# Designing a minibinder for a DUF2087 domain

How can a small protein grip a surface that mixes oily side chains, charged groups and exposed backbone? Nonpolar patches need covering, while any polar group buried along the way needs a partner. Our target, a DUF2087 domain-containing protein from Desulfovibrionaceae, poses this problem to a 78-residue minibinder.

Target sequence: MSRTNLPLTINDVSAFSRNLRRQLETAERIPGHVEMMNLLAKAGGYKNFQHLKSEQLPAPREQETATIDLKRVLNATRYFNLNGQLERWPKKYNQRILCLWVLWSRIPARETMNELELDERLILAHKFCDHTMLRRWMVDEKMLSRTPDGREYRRIETRPPLEAVELIKRITH

Starting binder: NGITVYGFIEDGVLILRYEDGRLRMKLVDDDYELDWIDVNKEEMMEVLKRLASIGEKSEDEEQRRIWRKLREFVEALQ

Predicted structure:
């Protein structure tokens, strides 16, 4: 499902931020998405979110990639810390796969590595001390190839799914 | 170059980015994506701490963890 990108022009950033603070500082629950959109629109000088929409021609967000389920991508970002390291291993398979593509993107293309060189990269890329599991998953999921004697590894040069591409962009800044 | 952190709200995602002394935010849900909005760091610190405090008490462990990361981000901005 594609999303419409809506600009919100703010003339006075401090006043906008104060309005948001005033409306939210006594909150007892996290506002839902509709309520938050209305709060942002009101702080930006509109009557509500519908008013904001009606006064904008929708700006295309990068719609060539708009077949991406952005919610799935953003959910996967939860597993990475501010340094882009995988902090936890997801429970759900398709979240695991998205995270593994981030690790894949950090392995040099078209270079042969021994297991130690690969493991050093995996160790730097995560925080839960289980590079052996990650290596096995990546081989099993055909993101890495390994020679039968286990001495050489290479990144398999496959285009990641679009959602993985988007996740990689967000994690690497 | 910049630091990006994500706050999870019901059916949407709040995205924060701090770069070159500028704090920006974006809100994305299933249908709409508000473009990046510059915000005043000082005014927004109170709001962000409040939201993180609420989110860290969520019954959902994933939401608690996400909001804790946002609190850490906010504390690093001080």
């Amino acid at each position: 499902m594609s999303r419409t990108n809506l600009p919100l022009t703010i003339n006075d950033v401090s006043a906008f931020s104060r309005n948001l603070r005033r409306q939210l500082e006594t909150a007892e629950r996290i506002p839902g998405h509709v309520e938050m959109m209305n709060l942002l629109a009101k702080a930006g000088g509109y009557k509500n979110f519908q008013h904001l929409k009606s006064e904008q021609l929708p700006a295309p967000r990068e719609q060539e990639t708009a077949t991406i389920d952005l919610k799935r991508v953003l959910n996967a970002t939860r597993y990475f810390n501010l340094n882009g390291q995988l902090e936890r291993w997801p429970k759900k398979y398709n979240q695991r796969i998205l995270c593994l593509w981030v690790l894949w993107s950090r392995i040099p293309a078209r270079e042969t590595m021994n297991e130690l060189e690969l493991d050093e990269r995996l160790i730097l890329a995560h925080k839960f001390c289980d590079h052996t599991m990650l290596r096995r998953w990546m081989v099993d999921e055909k993101m890495l190839s390994r020679t039968p004697d286990g001495r050489e590894y290479r990144r398999i040069e496959t285009r990641p799914p679009l959602e993985a591409v988007e996740l990689i962009k967000r994690i690497t800044h | 170059n910049g630091i990006t952190v994500y706050g999870f709200i019901e059916d949407g995602v709040l995205i924060l980015r701090y770069e070159d002394g500028r704090l920006r935010m974006k809100l994305v849900d299933d249908d709409y994506e508000l473009d990046w909005i510059d915000v005043n760091k000082e005014e927004m610190m109170e709001v962000l701490k409040r939201l993180a405090s609420i989110g860290e008490k969520s019954e959902d462990e994933e939401q608690r963890r996400i909001w804790r990361k946002l609190r850490e981000f906010v504390e690093a901005l001080q």

Every structure here is a model, and every effect on binding is computed rather than measured. Each candidate makes replacements in the template, the best binder so far.

## Y6W and R65Q

Problem: What is the net effect on binding when the template receives Y6W and R65Q?

Solution: No net effect is predicted, so the template stays. Neither position, in the binder's first strand and second helix respectively, steadily touches the target before or after. Elsewhere, binder E10 loses its backbone hydrogen bond with target H33.

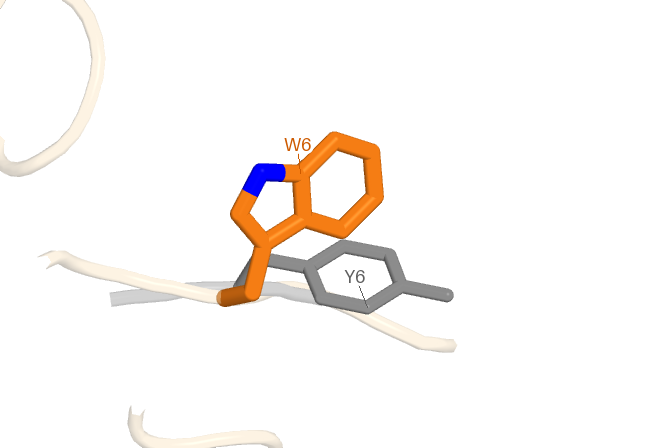
Y6W, with the old side chain gray and the new one orange; target residues, blue in these close-ups, are too distant to appear. Each close-up shows one of several predicted models, with close polar atoms joined by dashes; the discussion ignores those that don't recur across predictions.

## D30E and R50H

Problem: Does the D30E, R50H candidate gain or lose affinity?

Solution: It gains predicted affinity and becomes the template. In the binder's first helix, H50 preserves the arginine's hydrogen bonding to the backbone of target E25 and A27, but stops packing against T26. Loop residue E30 only grazes target R3, and binder E43 loses its salt bridge to target R18. These contacts do not explain the gain.

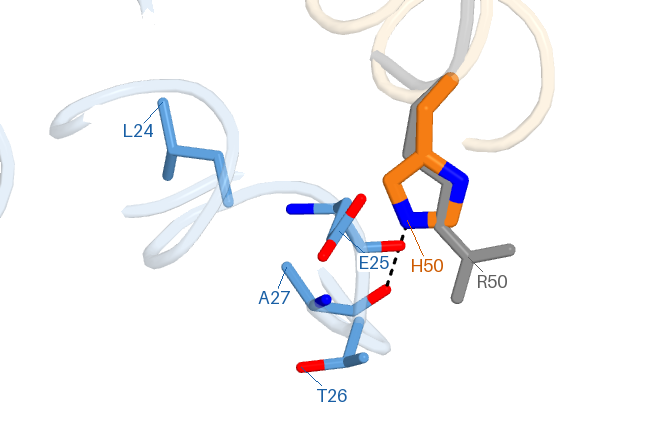
R50H beside target L24, E25, T26 and A27.

## D29E and V39Y

Problem: Would the D29E, V39Y candidate bind more weakly or more strongly?

Solution: Far more weakly, by prediction; no reliable complex emerges, and the template stands. In the template's loops, D29 makes a backbone hydrogen bond to target R3 and touches H33, while V39 rests on target F16. A bulky tyrosine may not fit there, though the two replacements are not separated.

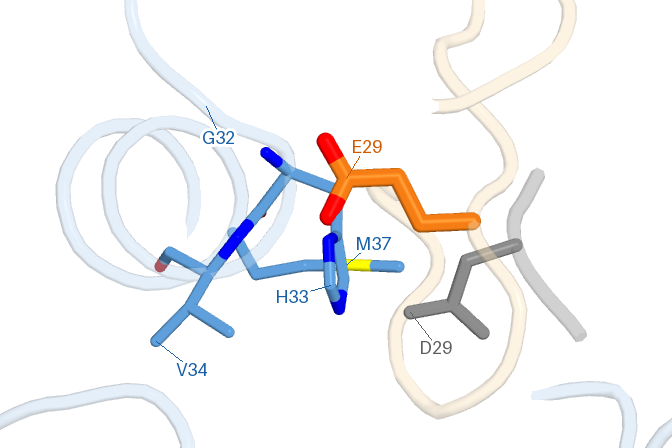
D29E placed on the template's pose, near target G32, H33, V34 and M37.

## D35E, E43F and I54M

Problem: How do D35E, E43F and I54M affect recognition of the target?

Solution: Predicted recognition suffers badly, leaving no trustworthy pose, so none is kept. Template D35 pairs its backbone with target L6. Along the first helix, E43 forms a salt bridge with target R21, and I54 lies against target E28, R29 and I30. Phenylalanine cannot make that salt bridge, which is one plausible cause.

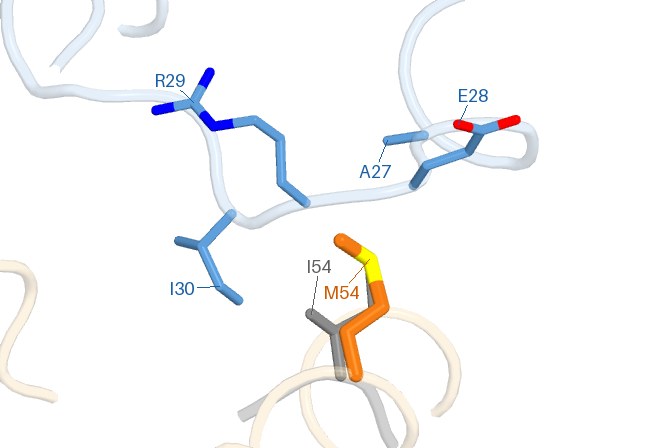
I54M placed on the template's pose, beside target A27, E28, R29 and I30.

## D31K, D35N and L70I

Problem: With D31K, D35N and L70I, does the binder hold on as well as before?

Solution: Yes, and even better in the prediction; all three carry forward. Binder K31 retains the backbone pairing with target T4. N35 trades contacts with target N5 and L6 for packing on P7 and a hydrogen bond to the L8 backbone. A neutral amide, able to donate hydrogen bonds, may suit that exposed backbone. Binder position 70 makes no steady contact.

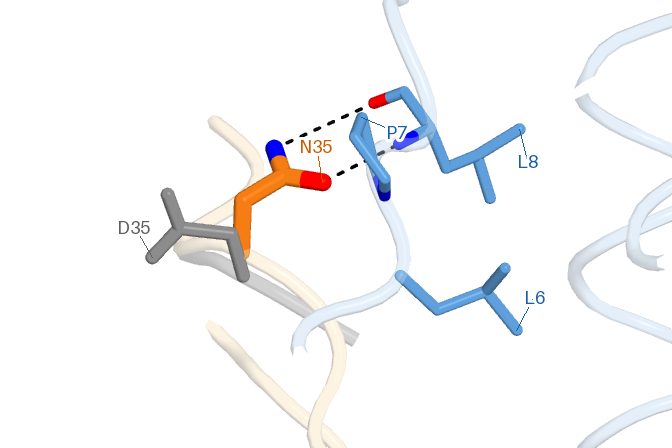
D35N alongside target L6, P7 and L8.

## I9Y, R17Y, L27K and E33K

Problem: What net change in binding follows I9Y, R17Y, L27K and E33K?

Solution: A large predicted loss, with no dependable pose; the template remains. Its strand residues I9 and L27 both touch target M36, and L27 also covers M37 and L40, an unwelcoming patch for lysine's charge. Binder E33 lies against target R3, which could repel a lysine. Binder R17 hardly reaches the target. No single culprit is isolated.

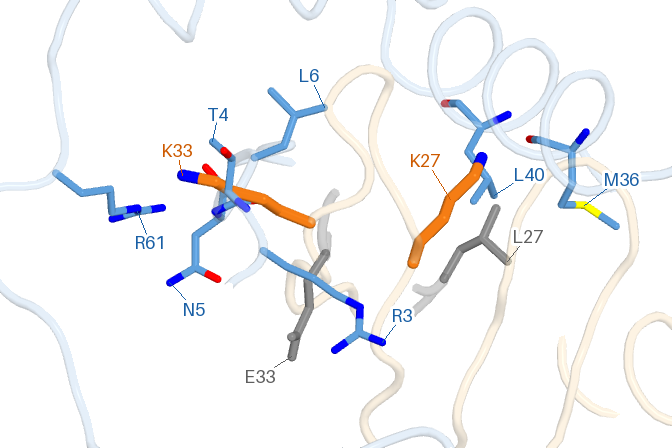
E33K and L27K placed on the template's pose, near target R3, T4, N5, L6, M36 and L40.

## I9L, D29E, D38E and W67G

Problem: Is affinity gained or lost with I9L, D29E, D38E and W67G?

Solution: Predicted affinity rises, giving a new template. Binder L9 keeps target H33 and M36, E29 keeps the aspartate's contacts, and E38 settles against target V13. Removing the tryptophan nearly ends position 67's contact with target I30, but binder D60 and Q63 now engage target R29, the former through a salt bridge. The second helix may have repacked. Since D29E is tolerated here, V39Y becomes the likelier cause of their earlier joint loss.

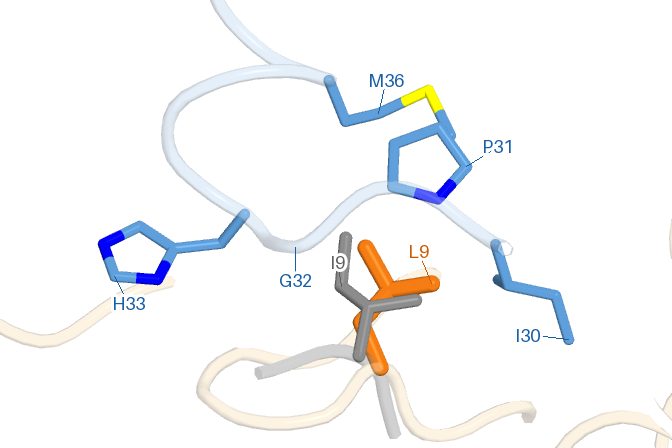
I9L near target I30, P31, G32, H33 and M36.

## N1S, L27M, E46I and E75K

Problem: Would N1S, L27M, E46I and E75K make binding weaker or stronger?

Solution: Stronger, most likely, according to the model, and all four are adopted. Binder M27 still covers target M37 and L40 while exchanging M36 for H33; a flexible, nonpolar chain plausibly suits this patch. Binder I46 packs against target R21, as the glutamate did. Positions 1 and 75 have no steady contacts, and credit cannot be assigned.

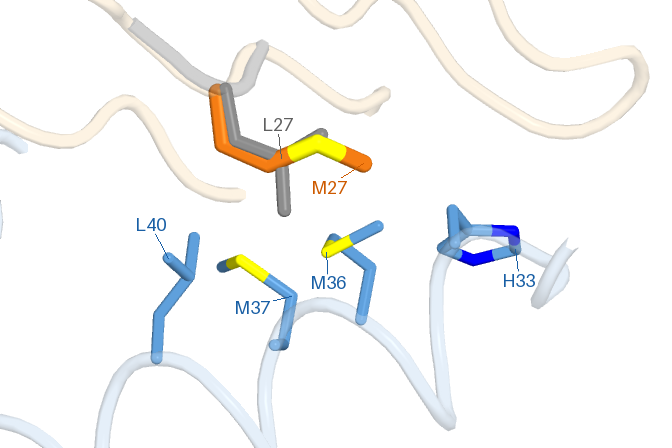
L27M among target H33, M36, M37 and L40.

## M25V, E33K and H50Y

Problem: What do M25V, E33K and H50Y do to recognition?

Solution: Modelled recognition drops sharply, with no convincing pose, so the template is unchanged. Valine may be too short to replace M25 against target L20 and L40, and tyrosine may disturb H50's hydrogen bonds to the target backbone. E33K has now appeared in two large losses, making it suspect, though it is never tested alone.

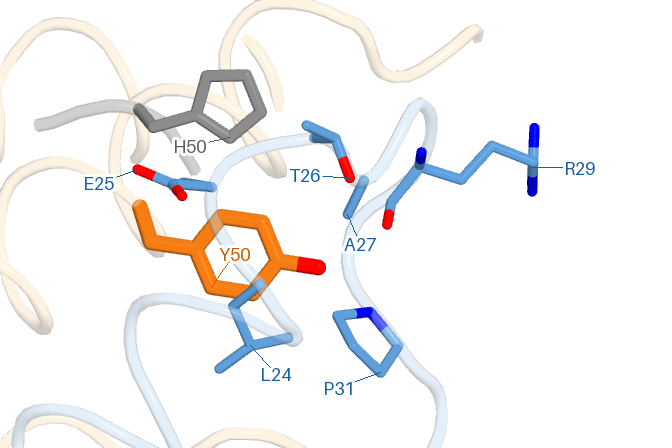
H50Y placed on the template's pose, near target L24, E25, T26, A27, R29 and P31.

## I54V and K69M

Problem: Does the I54V, K69M candidate hold on as well as the template?

Solution: About as well, the prediction says, and neither is adopted. The shorter V54 keeps target E28 and R29 but lets go of A27, while binder position 69 has no steady contact. Binder D60 loses its salt bridge, perhaps offset by a new backbone bond between binder L9 and target H33.

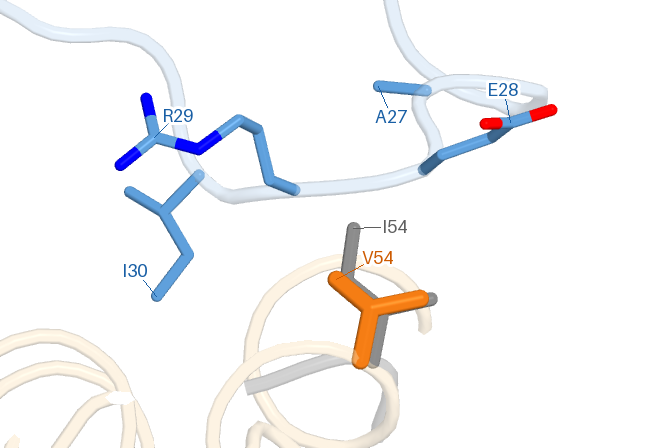
I54V beside target A27, E28, R29 and I30.

## E10G and N40D

Problem: What is the net effect of E10G and N40D on binding?

Solution: Essentially none is predicted, and the template stays. Binder loop position 40 keeps its backbone hydrogen bond to target S17, a bond that need not depend on the side chain. Binder G10 merely brushes target H33, to which binder L9 gains a hydrogen bond.

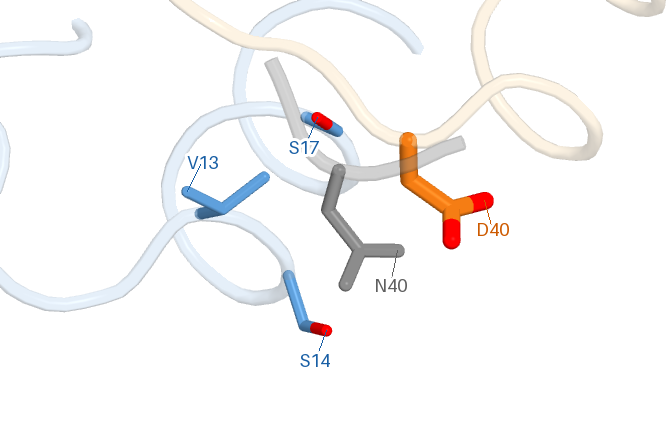
N40D near target V13, S14 and S17.

## L14F, Y32V, E38Q and I66P

Problem: Do L14F, Y32V, E38Q and I66P raise or lower affinity?

Solution: They lower predicted affinity and are dropped. Binder Y32 spans target T4, L6, F49 and K53, whereas valine reaches only L6 and F49. That lost coverage may matter, as may proline's tendency to disrupt the second helix, although P66 still touches target I30. Binder F14 packs more fully on target M36, and Q38 keeps target V13.

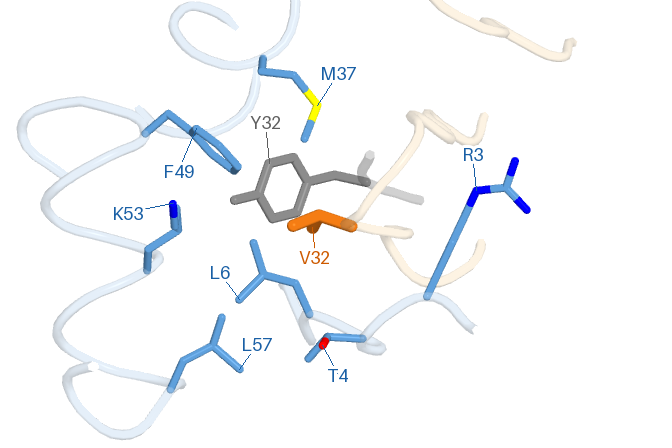
Y32V with target T4, L6, F49, K53 and their neighbours.

## G12K, N40Q, I46V and I66A

Problem: Would the G12K, N40Q, I46V, I66A candidate bind more weakly or more strongly?

Solution: Probably neither; predicted binding is roughly equal, so the template persists. Binder Q40 adds a hydrogen bond to target S14, K12 leans on target H33, and V46 retains target R21. However, A66 almost loses target I30 and binder E29 leaves target H33, so gains and losses may cancel.

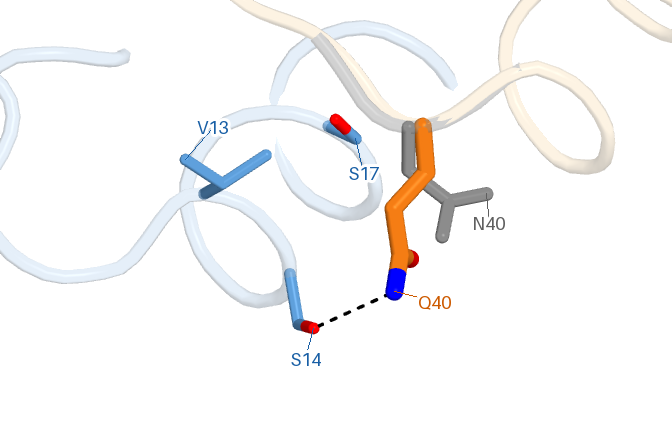
N40Q near target V13, S14 and S17.

## L34F, E38Y, L51I and I54V

Problem: How does recognition respond to L34F, E38Y, L51I and I54V?

Solution: It suffers in the prediction, and the template is retained. Binder F34 adds target L8, F49 and L52 to the leucine's L6 and M37, yet touching more residues need not mean fitting better. Y38 scarcely meets target V13, I51 keeps target I30, and binder D60 again loses its salt bridge. I54V was tolerated earlier, which points toward the other replacements.

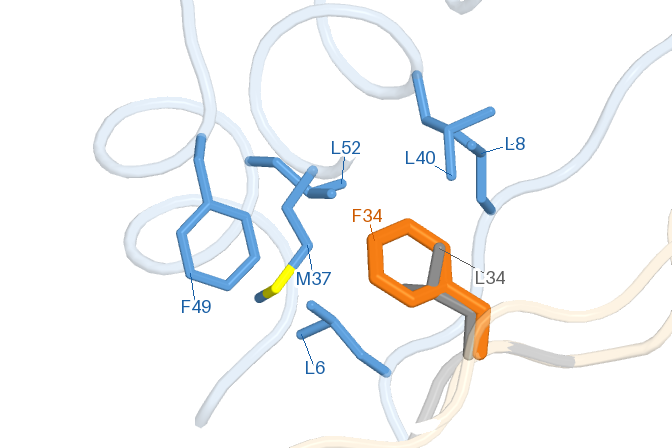
L34F among target L6, L8, M37, L40, F49 and L52.

## G7L, E10G, M25L and N40D

Problem: With G7L, E10G, M25L and N40D, does the binder hold on as well as before?

Solution: Yes, and better by prediction, so all four are kept. Binder L25 retains target L40 but releases L20, D40 keeps its bond to target S17, and L9 gains backbone pairing with target H33. Positions 7 and 10 make no steady contact. E10G and N40D together were neutral, implicating G7L or M25L, perhaps through firmer packing of the binder's own strands.

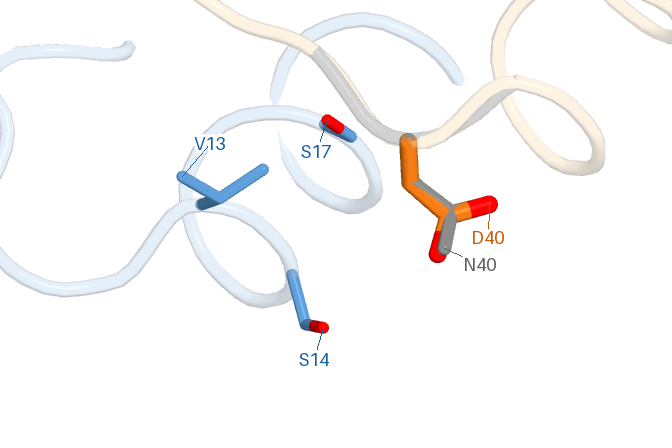
N40D beside target V13, S14 and S17.

## What this target wants

That last candidate is the best overall, with a confidently modelled interface and far better predicted binding than the start.

Final binder: SGITVYLFLGDGVLILRYEDGRLRLKMVEEKYELNWIEVDKEEMMIVLKHLASIGEKSEDEEQRRIGRKIREFVKALQ

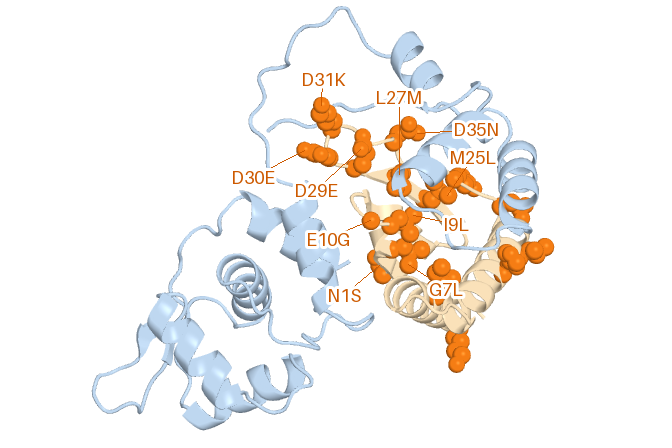
The final complex, with the target pale blue, the binder pale orange and side chains changed from the start as orange spheres.

The predictions favor a loop whose backbone, at binder positions 31 and 33, pairs with target T4 and L6, followed by N35 bonding to the target L8 backbone. They favor medium-sized nonpolar residues at binder positions 9, 25, 27 and 34 over target M36, M37 and L40, an aromatic Y32 against target F49, and a compact V39 on target F16. In the final model, binder Y6, V13, I15 and V28 also cover target L74.

Around these patches, the favored design sets acidic E43, D60 and D11 against target R21, R29 and K71, respectively, and offers H50 to the backbone of target E25 and A27.

The replacements to avoid are inferred from grouped changes: lysine at binder position 27 or 33, tyrosine at 39, a small side chain at 32, and loss of the acid at 43. Throughout, the predictions favor matching local shape and chemistry over simply adding bulk.